Nanobody replacements against a Sordariomycetes reverse transcriptase zinc-binding domain-containing protein

The starting design is a nanobody that sits across helices and loops of its target, a reverse transcriptase zinc-binding domain-containing protein from Sordariomycetes.

Starting design: QVQLVESGGALVQPGGSLRLSCAASGFAVSSYYMRWYRQAPGKEREWVAGMFGRTGVISYEDSVKGRFTISRDDARNTVYLQMNSLKPEDTAVYYCNVNIRGEYWGQGTQVTVSS

Target, possibly a single domain: MDLSKRHSAILVQLRTEKIGLRDFLFKRKVPDITDPKCSCGERRQTVLHVLFQCRQFKDLRNQELGRIPGRGNLRAVLNKRKTAIKAIRFIEQTQILGQFRIER

This is the structural model for those sequences.
């Protein structure tokens, strides 16, 4: 897959789900993360939730992802070049990855 | 230094209107996802509306859609929330928010809708 260094790093984080979202940070017992909840009110802020479900991003998702093959299936989207690029661009534009300090 | 200062909160009658302002400094509002949240007494803070800087895409929570309008003035580096057809359930402290390597919140502005 022909991606920039930055985009490749985001893709690895999305695929492994080792990413600065509250579900992962809560499981790793990061200080000040007392629950995995999304600020939209849903119980867990997971990769699946942010990419396909979170109502805060509904309109951005429709604009950036549209009607992609495999929508709702994380593996299907992240394993094809065209759909993975759209997912990466969507995640960048949410700016959600910067919500907590992550060690360099 | 990133700062957010909300203003415009007031006491209004049901059916009334208000415009809230969020004056930002330390960054350009046109480059970031700017959000409004609200917190009613005894409740958790909830998302209300957002505006994505790069795409210009705007999103609203369902209960305010059609009544509230988010906008911005890039020259004044200010985000607005126009609130029409106000209801008692809109009573809350309203906060603006941005994430720039961390969450930043304003101090909040009180909106009270009472008959």
């Amino acid at each position: 897959m022909d991606l920039s260094k930055r985009h490749s790093a985001i893709l690895v984080q999305l695929r492994t789900e080792k990413i600065g979202l509250r579900d992962f940070l809560f499981k790793r017992k990061v200080p000040d993360i007392t629950d995995p909840k999304c600020s939209c009110g849903e119980r867990r802020q997971t990769v699946l939730h942010v990419l396909f479900q979170c109502r805060q991003f509904k309109d951005l998702r429709n604009q950036e992802l549209g009607r992609i093959p495999g929508r709702g299936n994380l593996r299907a989207v992240l394993n094809k070049r065209k759909t993975a690029i759209k997912a990466i661009r969507f995640i960048e534009q949410t700016q959600i990855l910067g919500q907590f300090r992550i060690e360099r | 230094q990133v700062q957010l200062v909300e203003s415009g909160g007031a006491l209004v009658q049901p059916g009334g209107s208000l415009r809230l302002s969020c004056a930002a400094s330390g960054f350009a509002v046109s480059s970031y996802y700017m959000r409004w949240y609200r917190q009613a007494p005894g409740k958790e803070r909830e998302w209300v509306a957002g505006m994505f800087g790069r795409t210009g895409v705007i999103s609203y929570e369902d209960s305010v859609k059609g009544r509230f309008t988010i906008s911005r003035d890039d020259a004044r580096n200010t985000v607005y929330l126009q609130m029409n057809s106000l209801k008692p359930e809109d009573t809350a402290v309203y906060y603006c928010n941005v994430n720039i390597r961390g969450e930043y919140w304003g101090q909040g502005t009180q909106v009270t809708v009472s008959s």

Numbering is sequential along each chain and follows no antibody scheme. The binder's CDR1 meets target Q56, F57 and Q95, while CDR2 lies against target F57, D59, L60 and Q93. In the framework, Y37 hydrogen-bonds to target S39 and Q56, W47 rests on target R55 and Q56, and E44 forms a salt bridge with target K37. All structures and binding effects here are model predictions, not experimental findings.

Mutant 1. Binder I100, in CDR3, has no stable target contact. Is I100→F predicted to gain or lose affinity? Result: It gains predicted affinity and becomes the running best. F100 only grazes target G98, but binder E103 gains a backbone hydrogen bond with target Q99, so the ring may help by settling the loop.

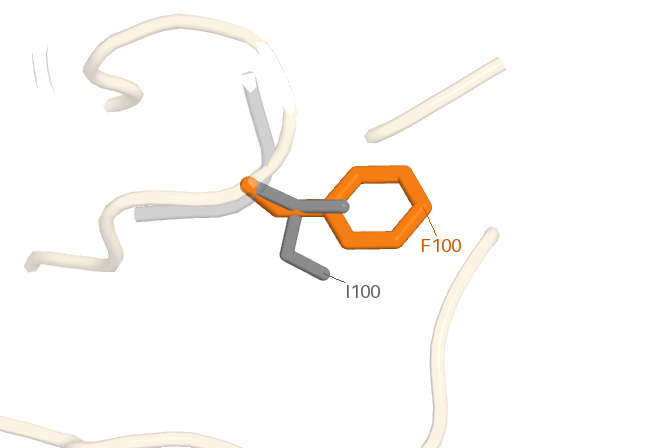
I100→F, with no target residue near enough to draw; close-ups show old side chains in gray, new ones in orange and target residues in blue. Only one of the repeated predictions is pictured each time, with dashes for its possible hydrogen bonds; the description keeps to bonds found in a majority of the models.

Mutant 2. Binder R35, in CDR1, hydrogen-bonds to target Q56. What is the net effect of R35→W? Result: A large predicted gain in binding, and the replacement is kept. W35 packs against target Q56 and F57, and binder Y33 reaches target T94 while losing its bond to the Q56 backbone. The broad indole probably covers this patch better than flexible, charged arginine.

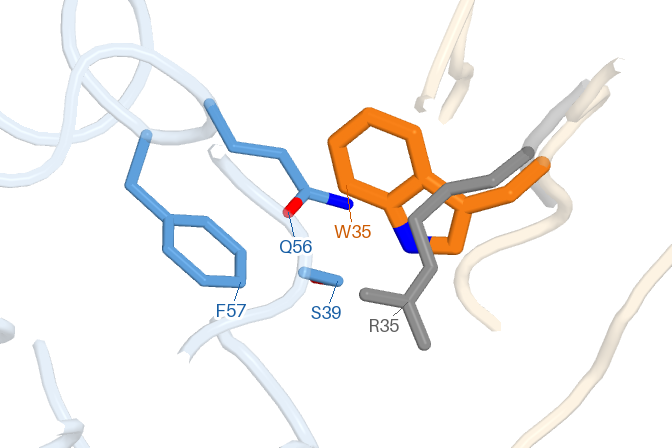
R35→W beside target S39, Q56 and F57.

Mutant 3. Binder G102, in CDR3, shares a backbone hydrogen bond with target G98. Would G102→L leave binding unaffected? Result: No, predicted binding drops sharply, so glycine stays. The bond disappears, leucine finds no lasting partner, and binder N99 leaves target G98. The loop may need glycine's small size or backbone freedom.

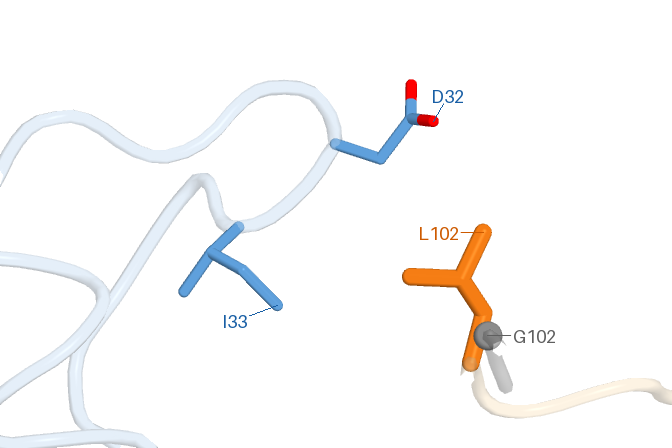
G102→L near target D32 and I33, with the old binder laid onto the new pose.

Mutant 4. Binder Y32 in CDR1 now brushes target Q95, and binder N99 in CDR3 rests on target G98 and Q99. Does Y32→L + N99→R gain or lose affinity? Result: It loses predicted affinity and is dropped. L32 packs against target Q95, and R99 bonds to Q95 through its backbone, but binder S31 and F52 lose their contacts there. That rearrangement may be the cost, though neither replacement can be singled out.

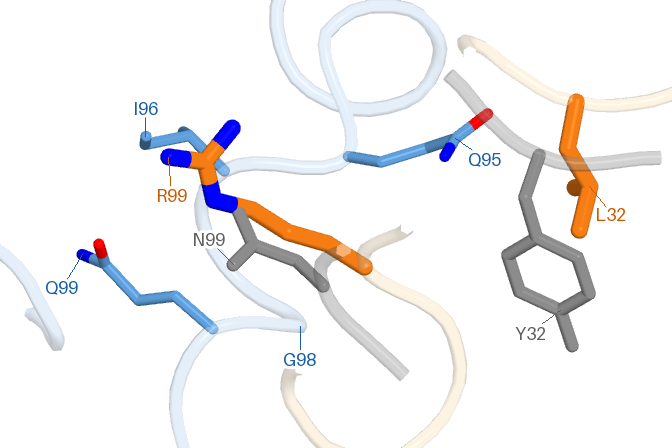
Y32→L + N99→R with target Q95, I96, G98 and Q99.

Mutant 5. Binder T55 in CDR2 touches target Q93 and bonds through its backbone to target Q63, while binder E103 contacts target Q99. What does T55→A + E103→F do to binding overall? Result: A large predicted loss, and neither is kept. The model cannot place this mutant reliably, so contacts offer no explanation.

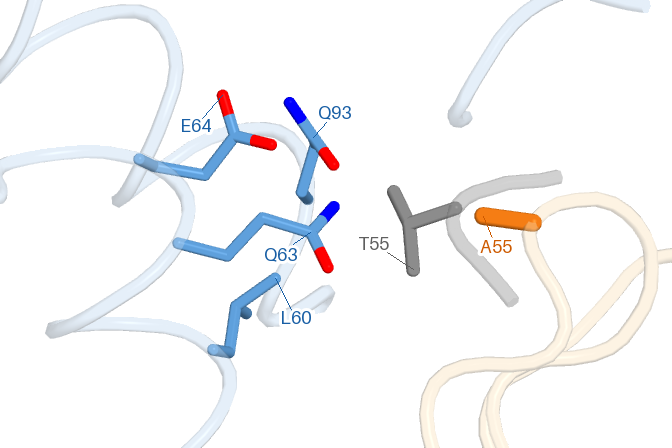
T55→A near target L60, Q63, E64 and Q93.

Mutant 6. Binder Y104, at the end of CDR3, has no consistent target partner. Is it true that Y104→W would leave binding unaffected? Result: Yes, predicted binding is essentially unchanged, and the running best stands. Tryptophan finds no partner either, suggesting a peripheral position.

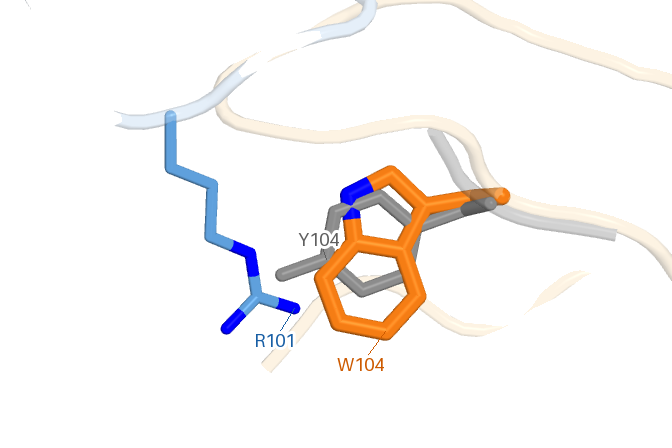
Y104→W near target R101.

Mutant 7. Binder S59 in CDR2 hydrogen-bonds to target D59, and binder N99 lies against target G98 and Q99. Does S59→A + N99→D gain or lose affinity? Result: Predicted affinity falls steeply, and the pair is discarded. No reliable pose emerges. Losing the serine hydroxyl or burying a new charge could be responsible, but the two are not separated.

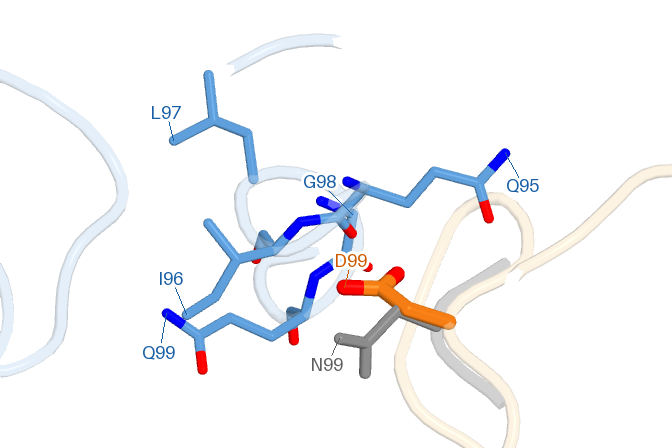
N99→D with target Q95, I96, L97, G98 and Q99, the mutant laid onto the earlier design's pose.

Mutant 8. Binder R101, in CDR3, lightly touches target G98 and R101. What is the net effect of R101→W? Result: A large loss in predicted binding, so arginine stays. Tryptophan meets target L25, I33, G98 and R101, but the binder shifts and its W35 loses target F57. The new packing apparently comes at the expense of the existing fit.

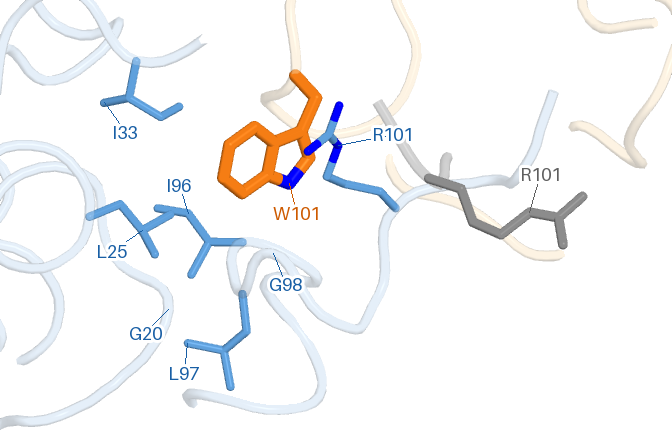
R101→W among target L25, I33, G98 and R101, with the old binder laid onto the new pose.

Mutant 9. Binder S31, in CDR1, hydrogen-bonds through its backbone to target Q95. Would S31→T leave binding unaffected? Result: Yes, predicted binding is about the same, and serine stays. Threonine keeps the bond, as expected for a main-chain contact.

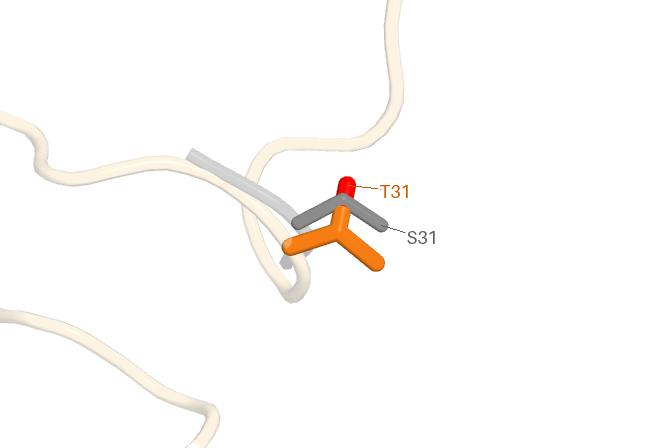
S31→T, with no target residue near enough to draw.

Mutant 10. Binder W35 covers target Q56 and F57. Does W35→Y gain or lose affinity? Result: It loses heavily in predicted affinity, so tryptophan stays. There is no dependable pose to inspect, but an aromatic ring alone seems insufficient, perhaps because the patch needs the larger indole.

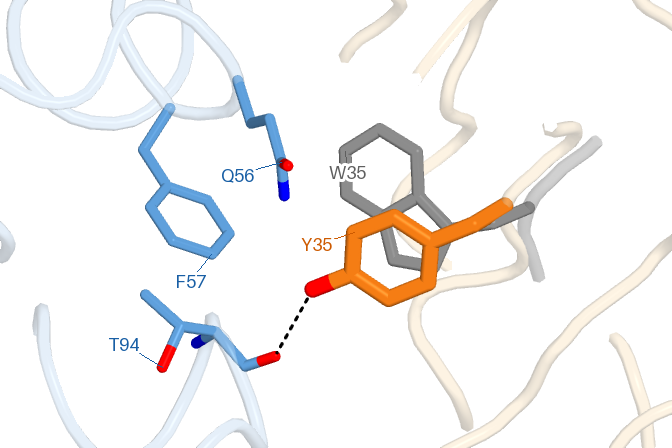
W35→Y beside target Q56, F57 and T94.

Mutant 11. The backbones of binder S31 and T55 bond to target Q95 and Q63 respectively, and T55 also touches target Q93. What is the net effect of S31→D + T55→I? Result: A gain in predicted binding, and both join the running best. Those contacts persist, binder Y32 packs against target Q95 again, and binder E103 loses its backbone bond to target Q99. Added negative charge or better nonpolar packing might help, but the contacts do not settle which.

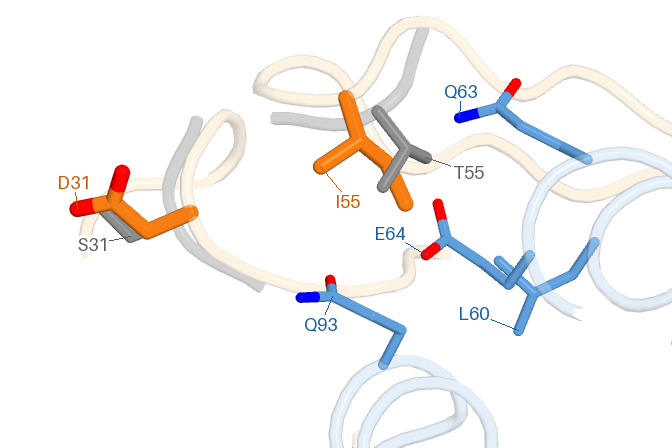
S31→D + T55→I with target L60, Q63, E64 and Q93.

Mutant 12. Binder F52, in CDR2, rests against target Q93 and Q95. Is it true that F52→W would leave binding unaffected? Result: No, predicted binding drops greatly, and phenylalanine stays. Tryptophan touches the same residues, so the contacts do not explain the loss. Its extra bulk may fit poorly.

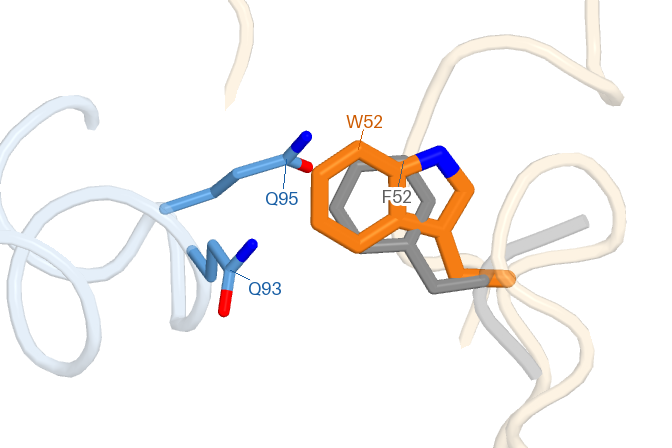
F52→W beside target Q93 and Q95.

Mutant 13. Binder Y104 still lacks a stable target contact. Does Y104→W gain or lose affinity in the updated running best? Result: Neither; predicted affinity is about the same, and tyrosine stays. W104 skims target R101, and binder E103 recovers its backbone bond with target Q99, suggesting that this bond alone counts for little.

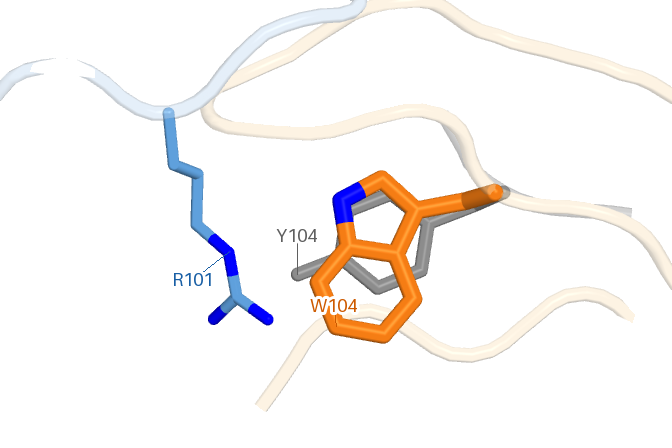
Y104→W alongside target R101.

Mutant 14. Binder G102 still bonds to the backbone of target G98. What is the net effect of G102→L now? Result: A loss in predicted binding, and the running best stands. The pose shifts, leucine only brushes target R22 and I33, and binder N99 and E103 come away from target Q99. Again, a bulky side chain seems incompatible with the backbone pairing.

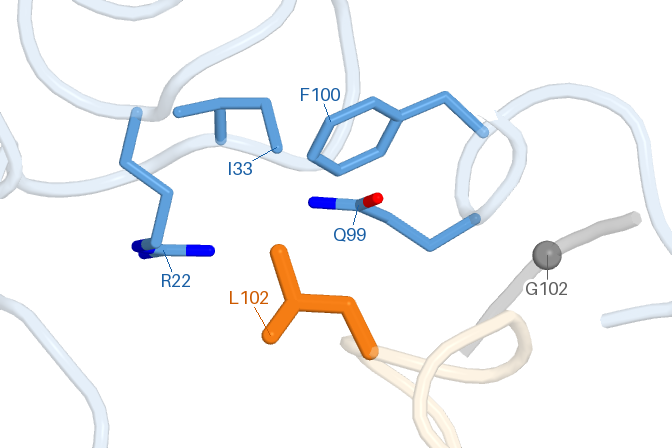
G102→L near target R22, I33, Q99 and F100, with the old binder laid onto the new pose.

Mutant 15. Binder R101 still makes glancing contact with target G98 and R101. Would R101→W leave binding unaffected in this background? Result: No, predicted binding falls sharply, and the replacement is dropped. W101 packs against target R22 and I96 and bonds to the I96 backbone, but the binder moves and its G102 loses the bond to target G98. Displacement probably outweighs the added contacts.

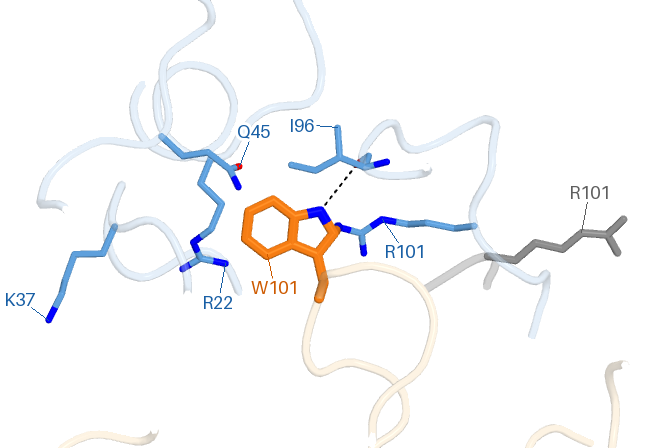
R101→W near target R22, I96 and R101, with the old binder laid onto the new pose.

Mutant 16. Binder W35 lies against target Q56 and F57. Does the reversion W35→R gain or lose affinity? Result: It loses a great deal of predicted affinity, so W35 is retained. Arginine restores the hydrogen bond to target Q56, while binder F52 trades target Q93 and Q95 for F57 and L60. Tryptophan may therefore help position its neighbors as well as supplying its own packing.

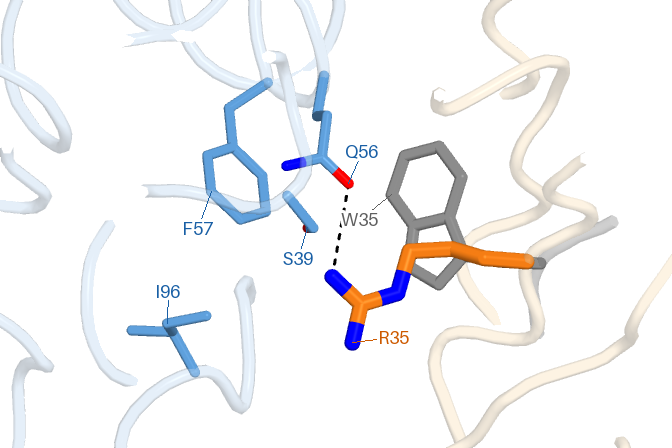
W35→R beside target S39, Q56, F57 and I96.

Mutant 17. Binder G102 pairs with target G98, backbone to backbone. What is the net effect of G102→F? Result: A loss in predicted binding, so glycine remains. The ring rests on target R101, but the backbone bond is gone and binder N99 loses target Q99. As with leucine, bulk probably disrupts the loop's close approach.

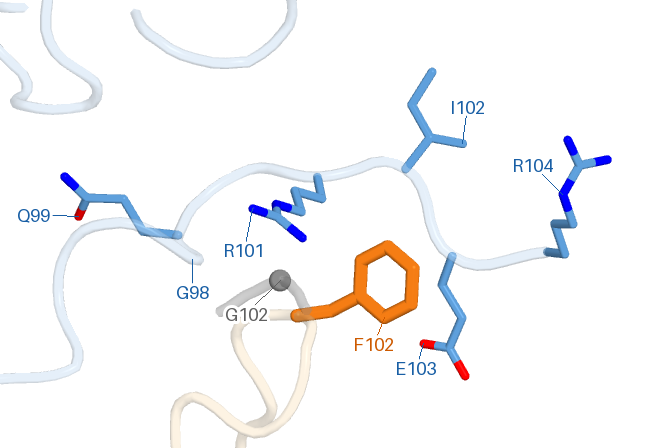
G102→F near target G98, Q99, R101 and I102.

The best design overall is mutant 11, which carries S31→D + R35→W + T55→I + I100→F. It has a confidently modelled interface and is predicted to bind far better than the start.

Final design: QVQLVESGGALVQPGGSLRLSCAASGFAVSDYYMWWYRQAPGKEREWVAGMFGRIGVISYEDSVKGRFTISRDDARNTVYLQMNSLKPEDTAVYYCNVNFRGEYWGQGTQVTVSS

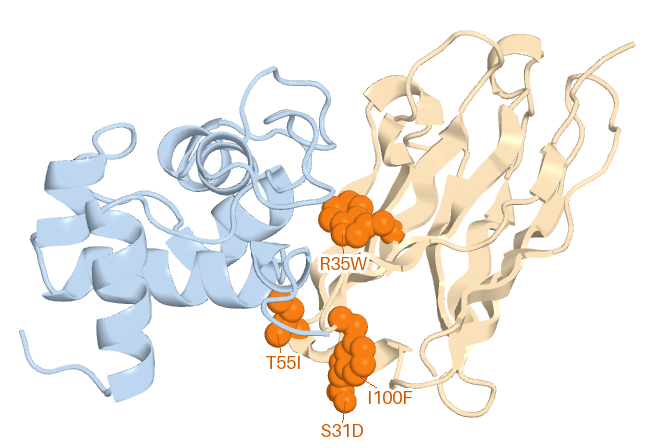
The final complex, with the target pale blue, the binder pale orange and side chains that differ from the start as orange spheres.

Against this target, the predictions favor an aromatic core: binder W35 on target Q56 and F57, Y33 on target F57, L60 and T94, and F52 on target Q93 and Q95. Ring identity matters, since tyrosine at 35 and tryptophan at 52 both fare poorly. Binder Y37, E44, W47 and V57 supply surrounding contacts, though none is tested. D31 and I55 are favored as a pair, while replacements at 32, 59, 99 and 103 lose only in combinations, leaving their individual needs uncertain.

In CDR3, the predictions favor phenylalanine at 100, arginine at 101 and glycine at 102, whose backbone pairs with target G98. Binder position 104 accepts tyrosine or tryptophan. They argue against tryptophan at 101 and bulky side chains at 102, where any new contacts come with the loss of established ones.